The starting design was a 92-residue helical minibinder against YjhB, an ADP-ribose pyrophosphatase of the NUDIX family from Bacillota. Binding was never measured; every structure and effect described here came from computational prediction.

The target sequence: MDYIKVMRELIGDRPLLLVGTIVIAFKDDMILLQKRADIGVWGYPGGYMEIGETTEESAKREFKEETGLIANDIKLYGAFAGENRHYTYPNGHEVYCTDIVYTCFDFSQSDNAHDDEVTEVKWFPLNNLPKNIASSQKDIIEKFILEYRK

The starting binder: GLTPELQAAVEARLAELLAERGIEDPAEILANDDPEGVAAIASVIRSVKDEFVPEDEEETVELREQVAASLYMSFGDLLRPYSLHSGKKPLN

Computed backbone of the complex, before any changes:
Amino acid sequence: MDYIKVMRELIGDRPLLLVGTIVIAFKDDMILLQKRADIGVWGYPGGYMEIGETTEESAKREFKEETGLIANDIKLYGAFAGENRHYTYPNGHEVYCTDIVYTCFDFSQSDNAHDDEVTEVKWFPLNNLPKNIASSQKDIIEKFILEYRK
Amino acid sequence: GLTPELQAAVEARLAELLAERGIEDPAEILANDDPEGVAAIASVIRSVKDEFVPEDEEETVELREQVAASLYMSFGDLLRPYSLHSGKKPLN
Repeated sequence: MDYIKVMRELIGDRPLLLVGTIVIAFKDDMILLQKRADIGVWGYPGGYMEIGETTEESAKREFKEETGLIANDIKLYGAFAGENRHYTYPNGHEVYCTDIVYTCFDFSQSDNAHDDEVTEVKWFPLNNLPKNIASSQKDIIEKFILEYRK
Repeated sequence: GLTPELQAAVEARLAELLAERGIEDPAEILANDDPEGVAAIASVIRSVKDEFVPEDEEETVELREQVAASLYMSFGDLLRPYSLHSGKKPLN
């Protein structure tokens, strides 16, 4: 069932609250980012929480689907919401996304296929991040860097 | 948002590329969520976005996102535009 489609049929143009989950995968002073070919910007692996999932289940599922890696041990990092995650789309629809963010330092390879033609996945050093990062994720990245370098 | 002029131009170019690549009924393809079909649609959207916003810079991030969102919405795919601003993968 397409949750967003059903909700739009019920609420019309009213703002929609969504919950997303994100994994900051970190090793050797590098973070793992992904770039969608269709929009061409980098961001953390992640996706929308599905009905009935825990936030940990959602984060692990999306991370595996996006990267082909298994996040073996994740730790809650924070929750991010508010105006920086408020979007008004060309058709007038509004969304506020709450992102539940985890860190992970331990990974395994999975059997999942990863389609490089749709999504590019790459490790970036913290001192050489790409400049074309999704608008909603710059604050998360900056906060993580500041806190890590303590 | 896109200016009306830019929106019309990107939609016209989208229609040309869909026809050139023999892609019929992109809304149905996206609704069926077939990985190969979704990838073909994403490739066309990438081509249009790269033609109109070729600069891959910090300053063009929002415009690139808005172009992609507008094109997906022209197919009636409301879900994928919502995922663009979180950096999340479209549902398949």

Let's begin with how the binder sat. Its third helix lay against the target's Ala37–Ile39 loop, and its fourth reached from target Lys131 and Lys138 across to Pro90. The fifth helix set Tyr82 among target Ile4, Tyr89, His93 and Val95. Just beyond it, binder Lys88 reached the target strands around Gly20, Gly46 and Gly47 and formed a salt bridge with Asp99. This was our first reference, meaning the best design so far, on which each new design was built and against which it was judged.

## Design 1: Lys89Arg

Lys89Arg, in the binder's tail, was predicted to weaken binding sharply. The lysine had rested against target Glu66, whereas with arginine the binder could not be placed reliably. Arginine keeps the positive charge but carries it on a broader, flatter group. That shape may have fitted poorly, though the original contact hardly explained so large an effect. The reference stood.

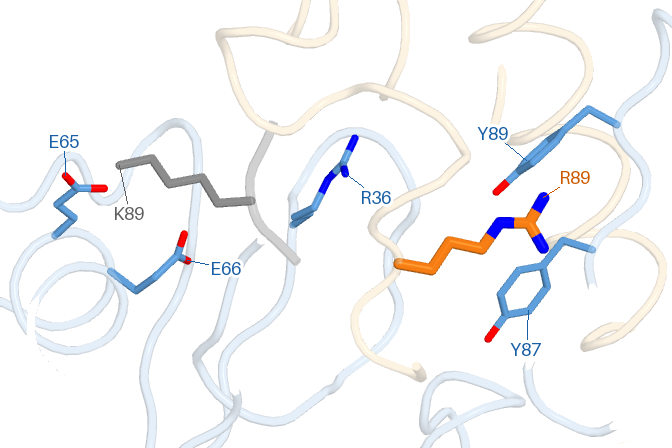
Lys89Arg laid onto the earlier pose, with the old side chain in gray, the new one in orange, and target residues including Glu65 and Glu66 in blue. Throughout, dashed lines are the polar contacts of just the one model drawn; the text follows the consensus of the predictions, so the two can differ.

## Design 2: Leu84Glu

With Leu84Glu, in the fifth helix, predicted binding was greatly reduced. Leucine had leaned on target Arg36 and Ile39, and the variant had no dependable docked position. You might expect glutamate to pair with that arginine, but the cost of putting a charge beside nonpolar Ile39 may have mattered more. The edit was dropped.

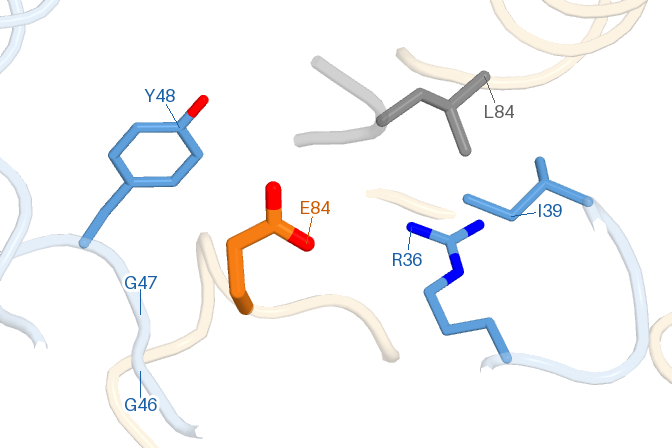
Leu84Glu laid onto the earlier pose, near target Arg36, Ile39 and Tyr48.

## Design 3: His85Ile

One residue along, His85Ile improved predicted binding. Histidine had touched target Tyr87 and hydrogen-bonded to Tyr89. Isoleucine lay against both tyrosines and kept the backbone hydrogen bond to target Ser136, suggesting that this aromatic patch was better served by a nonpolar partner. Next door, binder Ser86 gained hydrogen bonds to target Tyr48 and Ser136. This design became the reference.

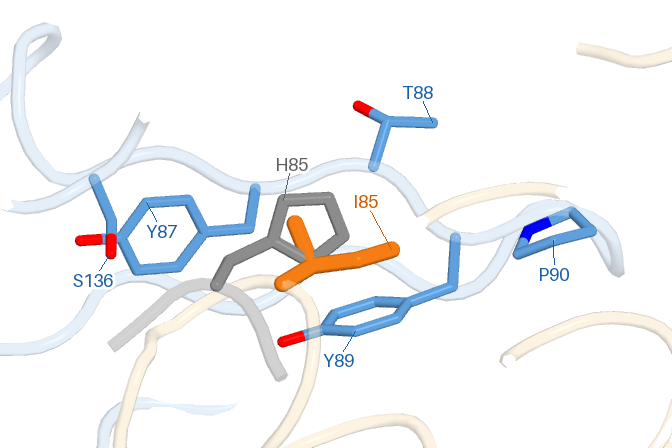
His85Ile with target Tyr87, Tyr89 and Ser136.

## Design 4: Lys49Ile

In the third helix, Lys49Ile was predicted to strengthen binding substantially. Both residues contacted target Ile39, and a branched hydrocarbon plausibly suited that neighbour better than a flexible, charged side chain. There were distant shifts too: binder Leu2 met target Pro90 and binder Glu55 formed a salt bridge with target Lys35, while binder Leu79 left target Ile4. The benefit may therefore not have been purely local. Ile49 was carried forward with Ile85.

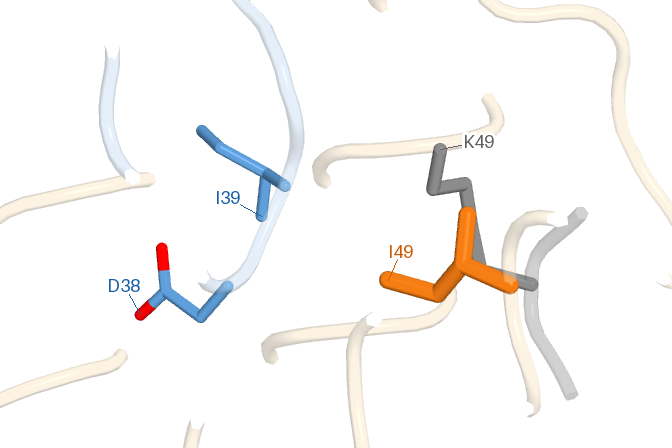
Lys49Ile beside target Asp38 and Ile39.

## Design 5: Met73Ser

Predicted binding was reduced by Met73Ser, in the fourth helix. Methionine had stretched to target Tyr89 and Asn91, but serine only grazed Pro90. Binder Leu2 and Gln66 also lost their hold on that target proline. A short, polar side chain probably could not fill the space against this loop, and methionine stayed.

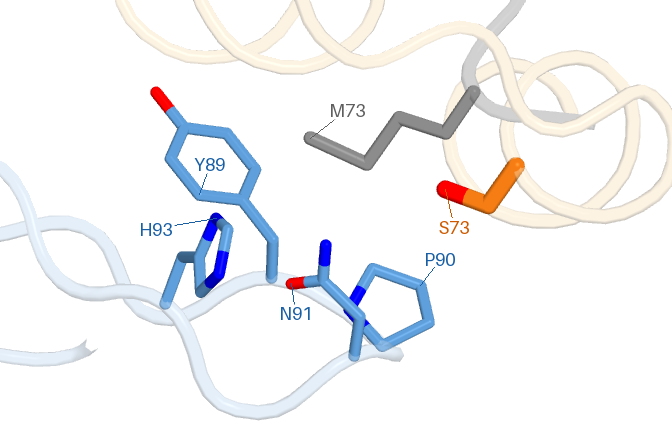
Met73Ser with target Tyr89, Pro90 and Asn91.

## Design 6: Ala42Leu/Arg80Glu/Leu84Pro

Together, Ala42Leu/Arg80Glu/Leu84Pro were predicted to weaken binding. In the third helix, Leu42 simply kept alanine's contact with target Asp38. In the fifth, Arg80 had scarcely reached target Arg36, whereas Glu80 made a salt bridge with target Arg8 and hydrogen bonds with Tyr89 and His93. Binder Pro84 retained target Ile39 but lost Arg36. Proline lacks the backbone NH that a helix uses, so it may have offset those attractive new contacts, though the edits were not tested separately. None was kept.

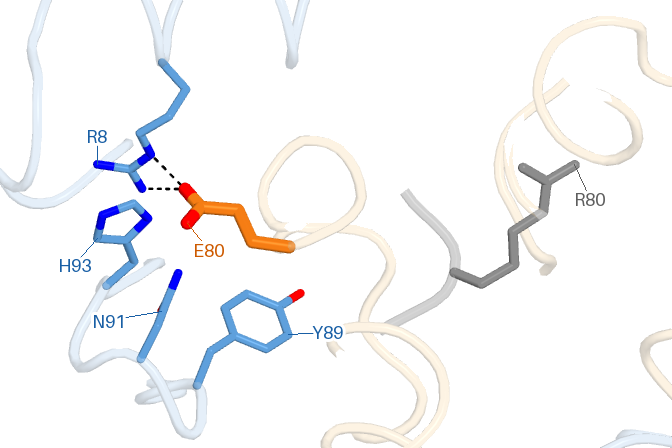
Arg80Glu, with the old binder laid onto the new pose, among target Arg8, Tyr89 and His93.

## Design 7: Pro81Gly/Leu84Ala/Lys88Phe

With Pro81Gly/Leu84Ala/Lys88Phe, predicted binding was improved. In the reference, binder Lys88 no longer paired with target Asp99 and only brushed Tyr87. Phe88 settled against target Gly20, Ile22, Gly46, Gly47, Tyr48 and Cys97, with a backbone hydrogen bond to Arg36. Glycines leave room over a strand, which likely suited a bulky hydrophobic group.

In the fifth helix, Gly81 skimmed target Tyr89 as proline had, and Ala84 touched target Arg36 and Ile39 more lightly than leucine. Binder Ala68 gained contact with target Ile39, while binder Ile49 lost it. The credit belonged to the three edits as a set, and all entered the reference.

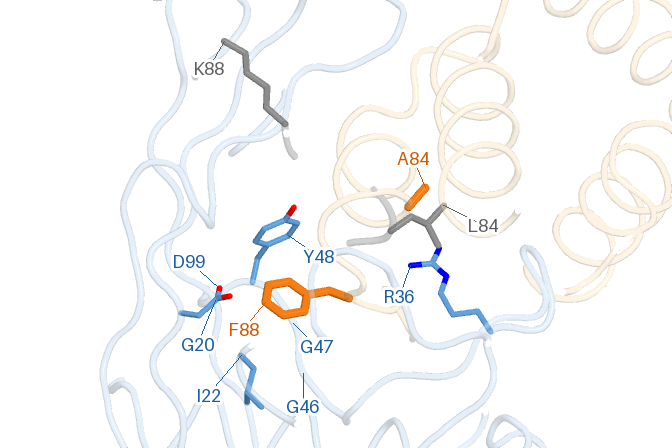
Lys88Phe and Leu84Ala, with the old binder laid onto the new pose, near target Gly20, Ile22, Arg36 and Tyr48.

## Design 8: Ile45Lys/Arg64Trp/Glu65Gln

Ile45Lys/Arg64Trp/Glu65Gln brought a large reduction in predicted binding. Binder Ile45 had sat against target Asp38. In the fourth helix, Arg64 had hydrogen-bonded to the backbone of target Ile39, and Glu65 to both the backbone and side chain of target Ser135. No trustworthy arrangement emerged for the variant. Disruption of those polar links was a plausible cause, but no single edit could be blamed, and all were discarded.

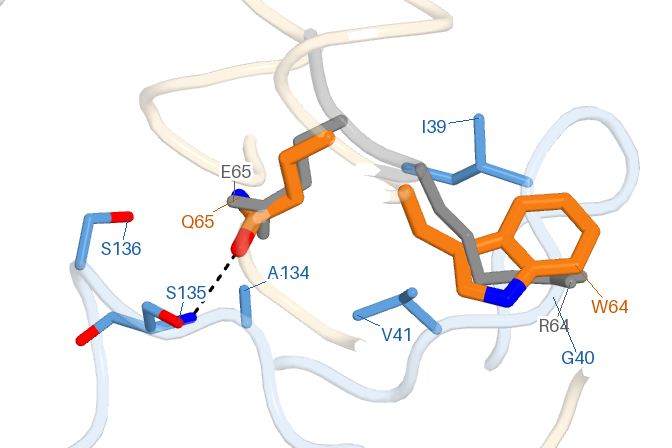
Glu65Gln and Arg64Trp with target Ile39, Val41 and Ser135.

## Design 9: Tyr72His/Leu79Met/Ser83Trp

The combination Tyr72His/Leu79Met/Ser83Trp was predicted to weaken binding. In the fourth helix, His72 preserved the hydrogen bond to target Asp38 but lost tyrosine's close packing there. In the fifth, Met79 held target Ile4 and released Tyr48, which binder Trp83 now touched. Binder Lys89 gained salt bridges with target Glu62 and Glu65, while binder Ile85 lost its backbone bond to target Ser136. This mixed exchange offered no clear culprit, and the reference remained.

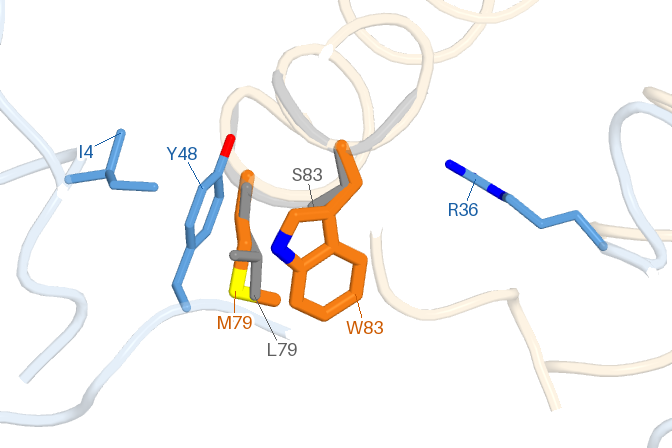
Leu79Met and Ser83Trp beside target Ile4, Arg36 and Tyr48.

## Design 10: Phe88Ile

Back in the tail, Phe88Ile left predicted binding essentially unchanged. Isoleucine still met target Gly20, Ile22, Gly47 and Tyr48, although it gave up Gly46, Cys97 and the backbone bond to Arg36. New hydrogen bonds from binder Ser83 to target Arg36 and from binder Lys89 to target Gly46 may have compensated. An aromatic ring seemed dispensable here, but the reference kept Phe88.

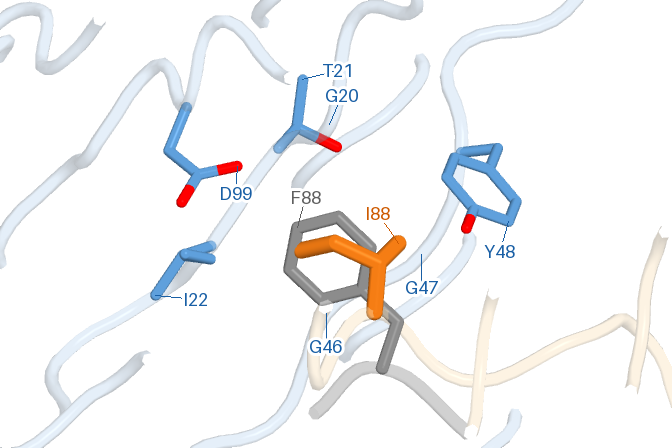
Phe88Ile among target Gly20, Ile22, Gly47 and Tyr48.

## Design 11: Met73Lys/Leu78Ser/Phe88Leu

For Met73Lys/Leu78Ser/Phe88Leu, predicted binding was reduced. Binder Lys73 still reached target Tyr89 and Asn91, and Leu88 retained much of phenylalanine's site. The clearest loss was in the fifth helix, where Leu78 had nestled against target Ile4, Arg8 and His93, and serine made only glancing contact with Tyr89. Since isoleucine had been tolerated at position 88, Leu78Ser was a reasonable suspect, though an unproven one. The set was not retained.

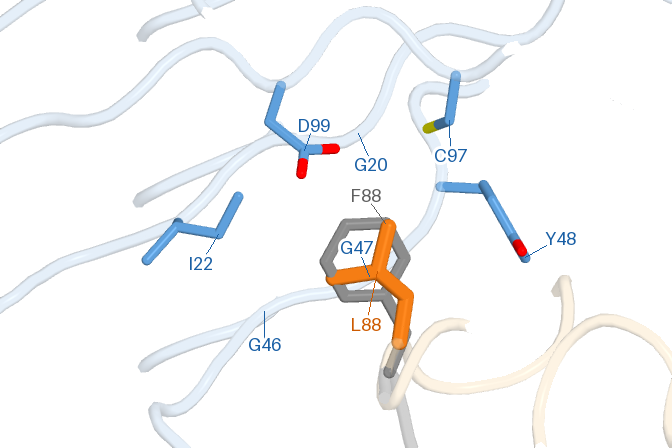
Phe88Leu with target Ile22, Gly46, Gly47 and Tyr48.

## Design 12: Glu62Ser

Glu62Ser, in the fourth helix, made no appreciable difference to predicted binding. Glutamate had rested against target Ser135, and serine found no consistent partner. With no salt bridge or hydrogen bond to the target at stake, that contact apparently contributed little. The reference was left as it was.

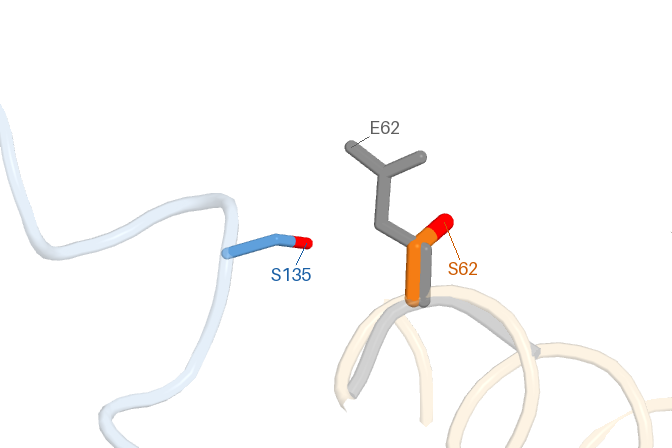
Glu62Ser next to target Ser135.

## Design 13: Arg46Phe

Arg46Phe, in the third helix, was predicted to weaken binding. Arginine had sat near the like charge of target Lys35, but it had also hydrogen-bonded to the backbone of target Ala37. Phenylalanine instead lay along target Asp38, Ile39 and Gly40, with a backbone bond to Asp38. Elsewhere, binder Glu58 lost contact with target Lys131, and binder Tyr82 with target Tyr48. Those losses and the missing Ala37 bond may have outweighed any relief from repulsion. Arg46 stayed.

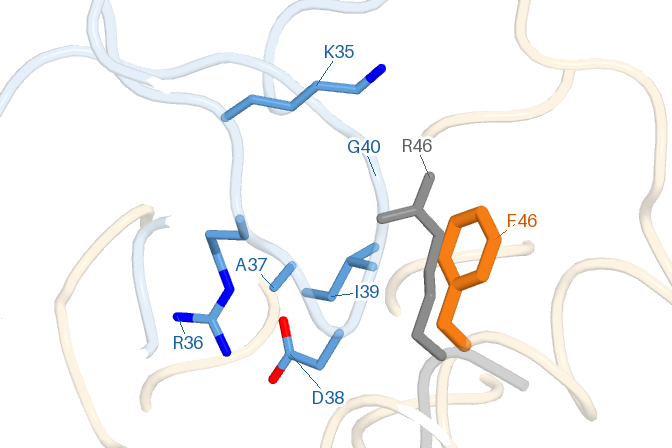
Arg46Phe along the target stretch from Lys35 to Gly40.

## Design 14: Glu58Asp/Ala84Tyr/Ser86Leu

Predicted binding was reduced with Glu58Asp/Ala84Tyr/Ser86Leu. The shorter Asp58 kept the salt bridge to target Lys138 but no longer reached Lys131. Binder Tyr84, for all its size, made no lasting contact. Binder Leu86 gave up serine's hydrogen bonds to target Tyr48 and Ser136 and merely brushed Tyr89. Added bulk seemed to buy nothing, although each edit's share was unresolved. The reference held.

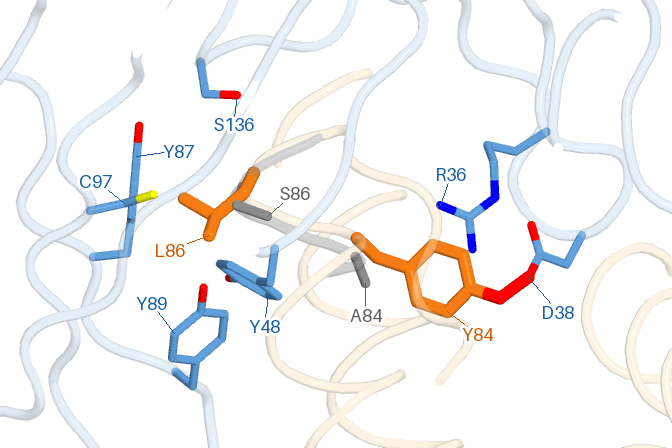
Ala84Tyr and Ser86Leu near target Arg36, Tyr48, Tyr89 and Ser136.

## Design 15: Pro35His

With Pro35His, in the third helix, predicted binding was about unchanged. Proline had only skirted target Glu117, and histidine was just as loosely associated with target Asp115 and Val118. This position appeared too peripheral for the swap to matter, and the edit was not kept.

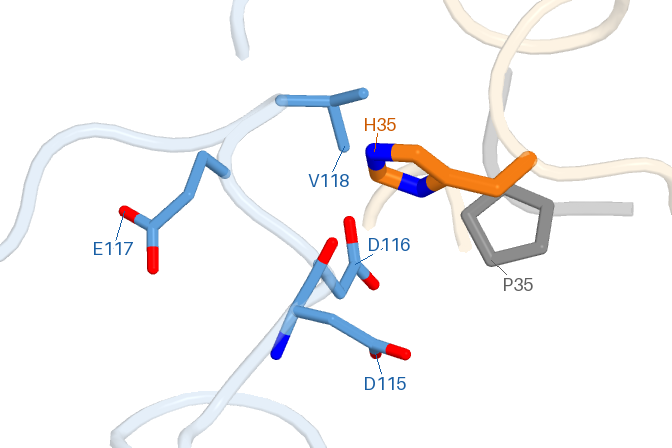
Pro35His near target Asp115, Glu117 and Val118.

## What the predictions favored

The best design overall was design 7, carrying Lys49Ile/Pro81Gly/Leu84Ala/His85Ile/Lys88Phe. Its predicted binding was greatly improved over the start, and its interface was modelled with confidence.

Its sequence: GLTPELQAAVEARLAELLAERGIEDPAEILANDDPEGVAAIASVIRSVIDEFVPEDEEETVELREQVAASLYMSFGDLLRGYSAISGFKPLN

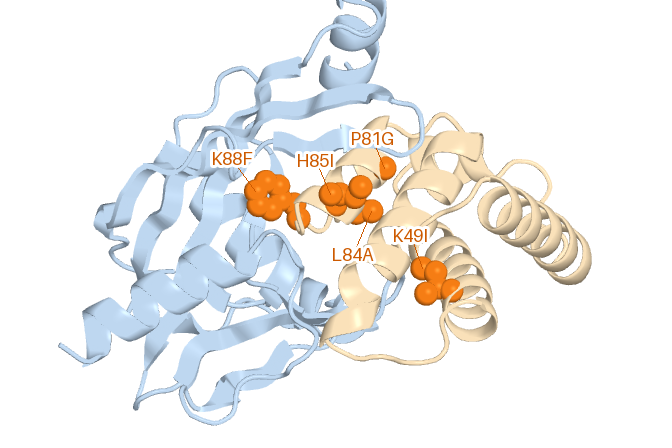
The whole final complex, with the target in pale blue, the binder in pale orange, and side chains that differ from the start as orange spheres.

So what did this target want? The predictions favored hydrophobic side chains at a few binder positions: isoleucine at 85 against target Tyr87 and Tyr89, and phenylalanine or isoleucine at 88 over the glycine-rich strands. They strongly favored isoleucine over lysine at 49, although its direct contact did not persist. Position 73 preferred methionine's reach to a short serine, while binder Leu78, Leu79 and Tyr82 covered the patch around target Ile4.

Polar contacts completed the interface. Arginine was favored over phenylalanine at binder position 46, and the best design kept the salt bridge from its Glu58 and the hydrogen bonds from its Arg64, Glu65, Tyr72 and Ser86, though these were only ever edited in groups. Positions 35 and 62 tolerated the swaps tried.

As for what to avoid, the predictions went most clearly against glutamate at 84 and arginine at 89. More tentatively, they disfavored combinations that put proline or tyrosine at 84, shortened Leu78, or traded hydrogen-bonding side chains for bulk.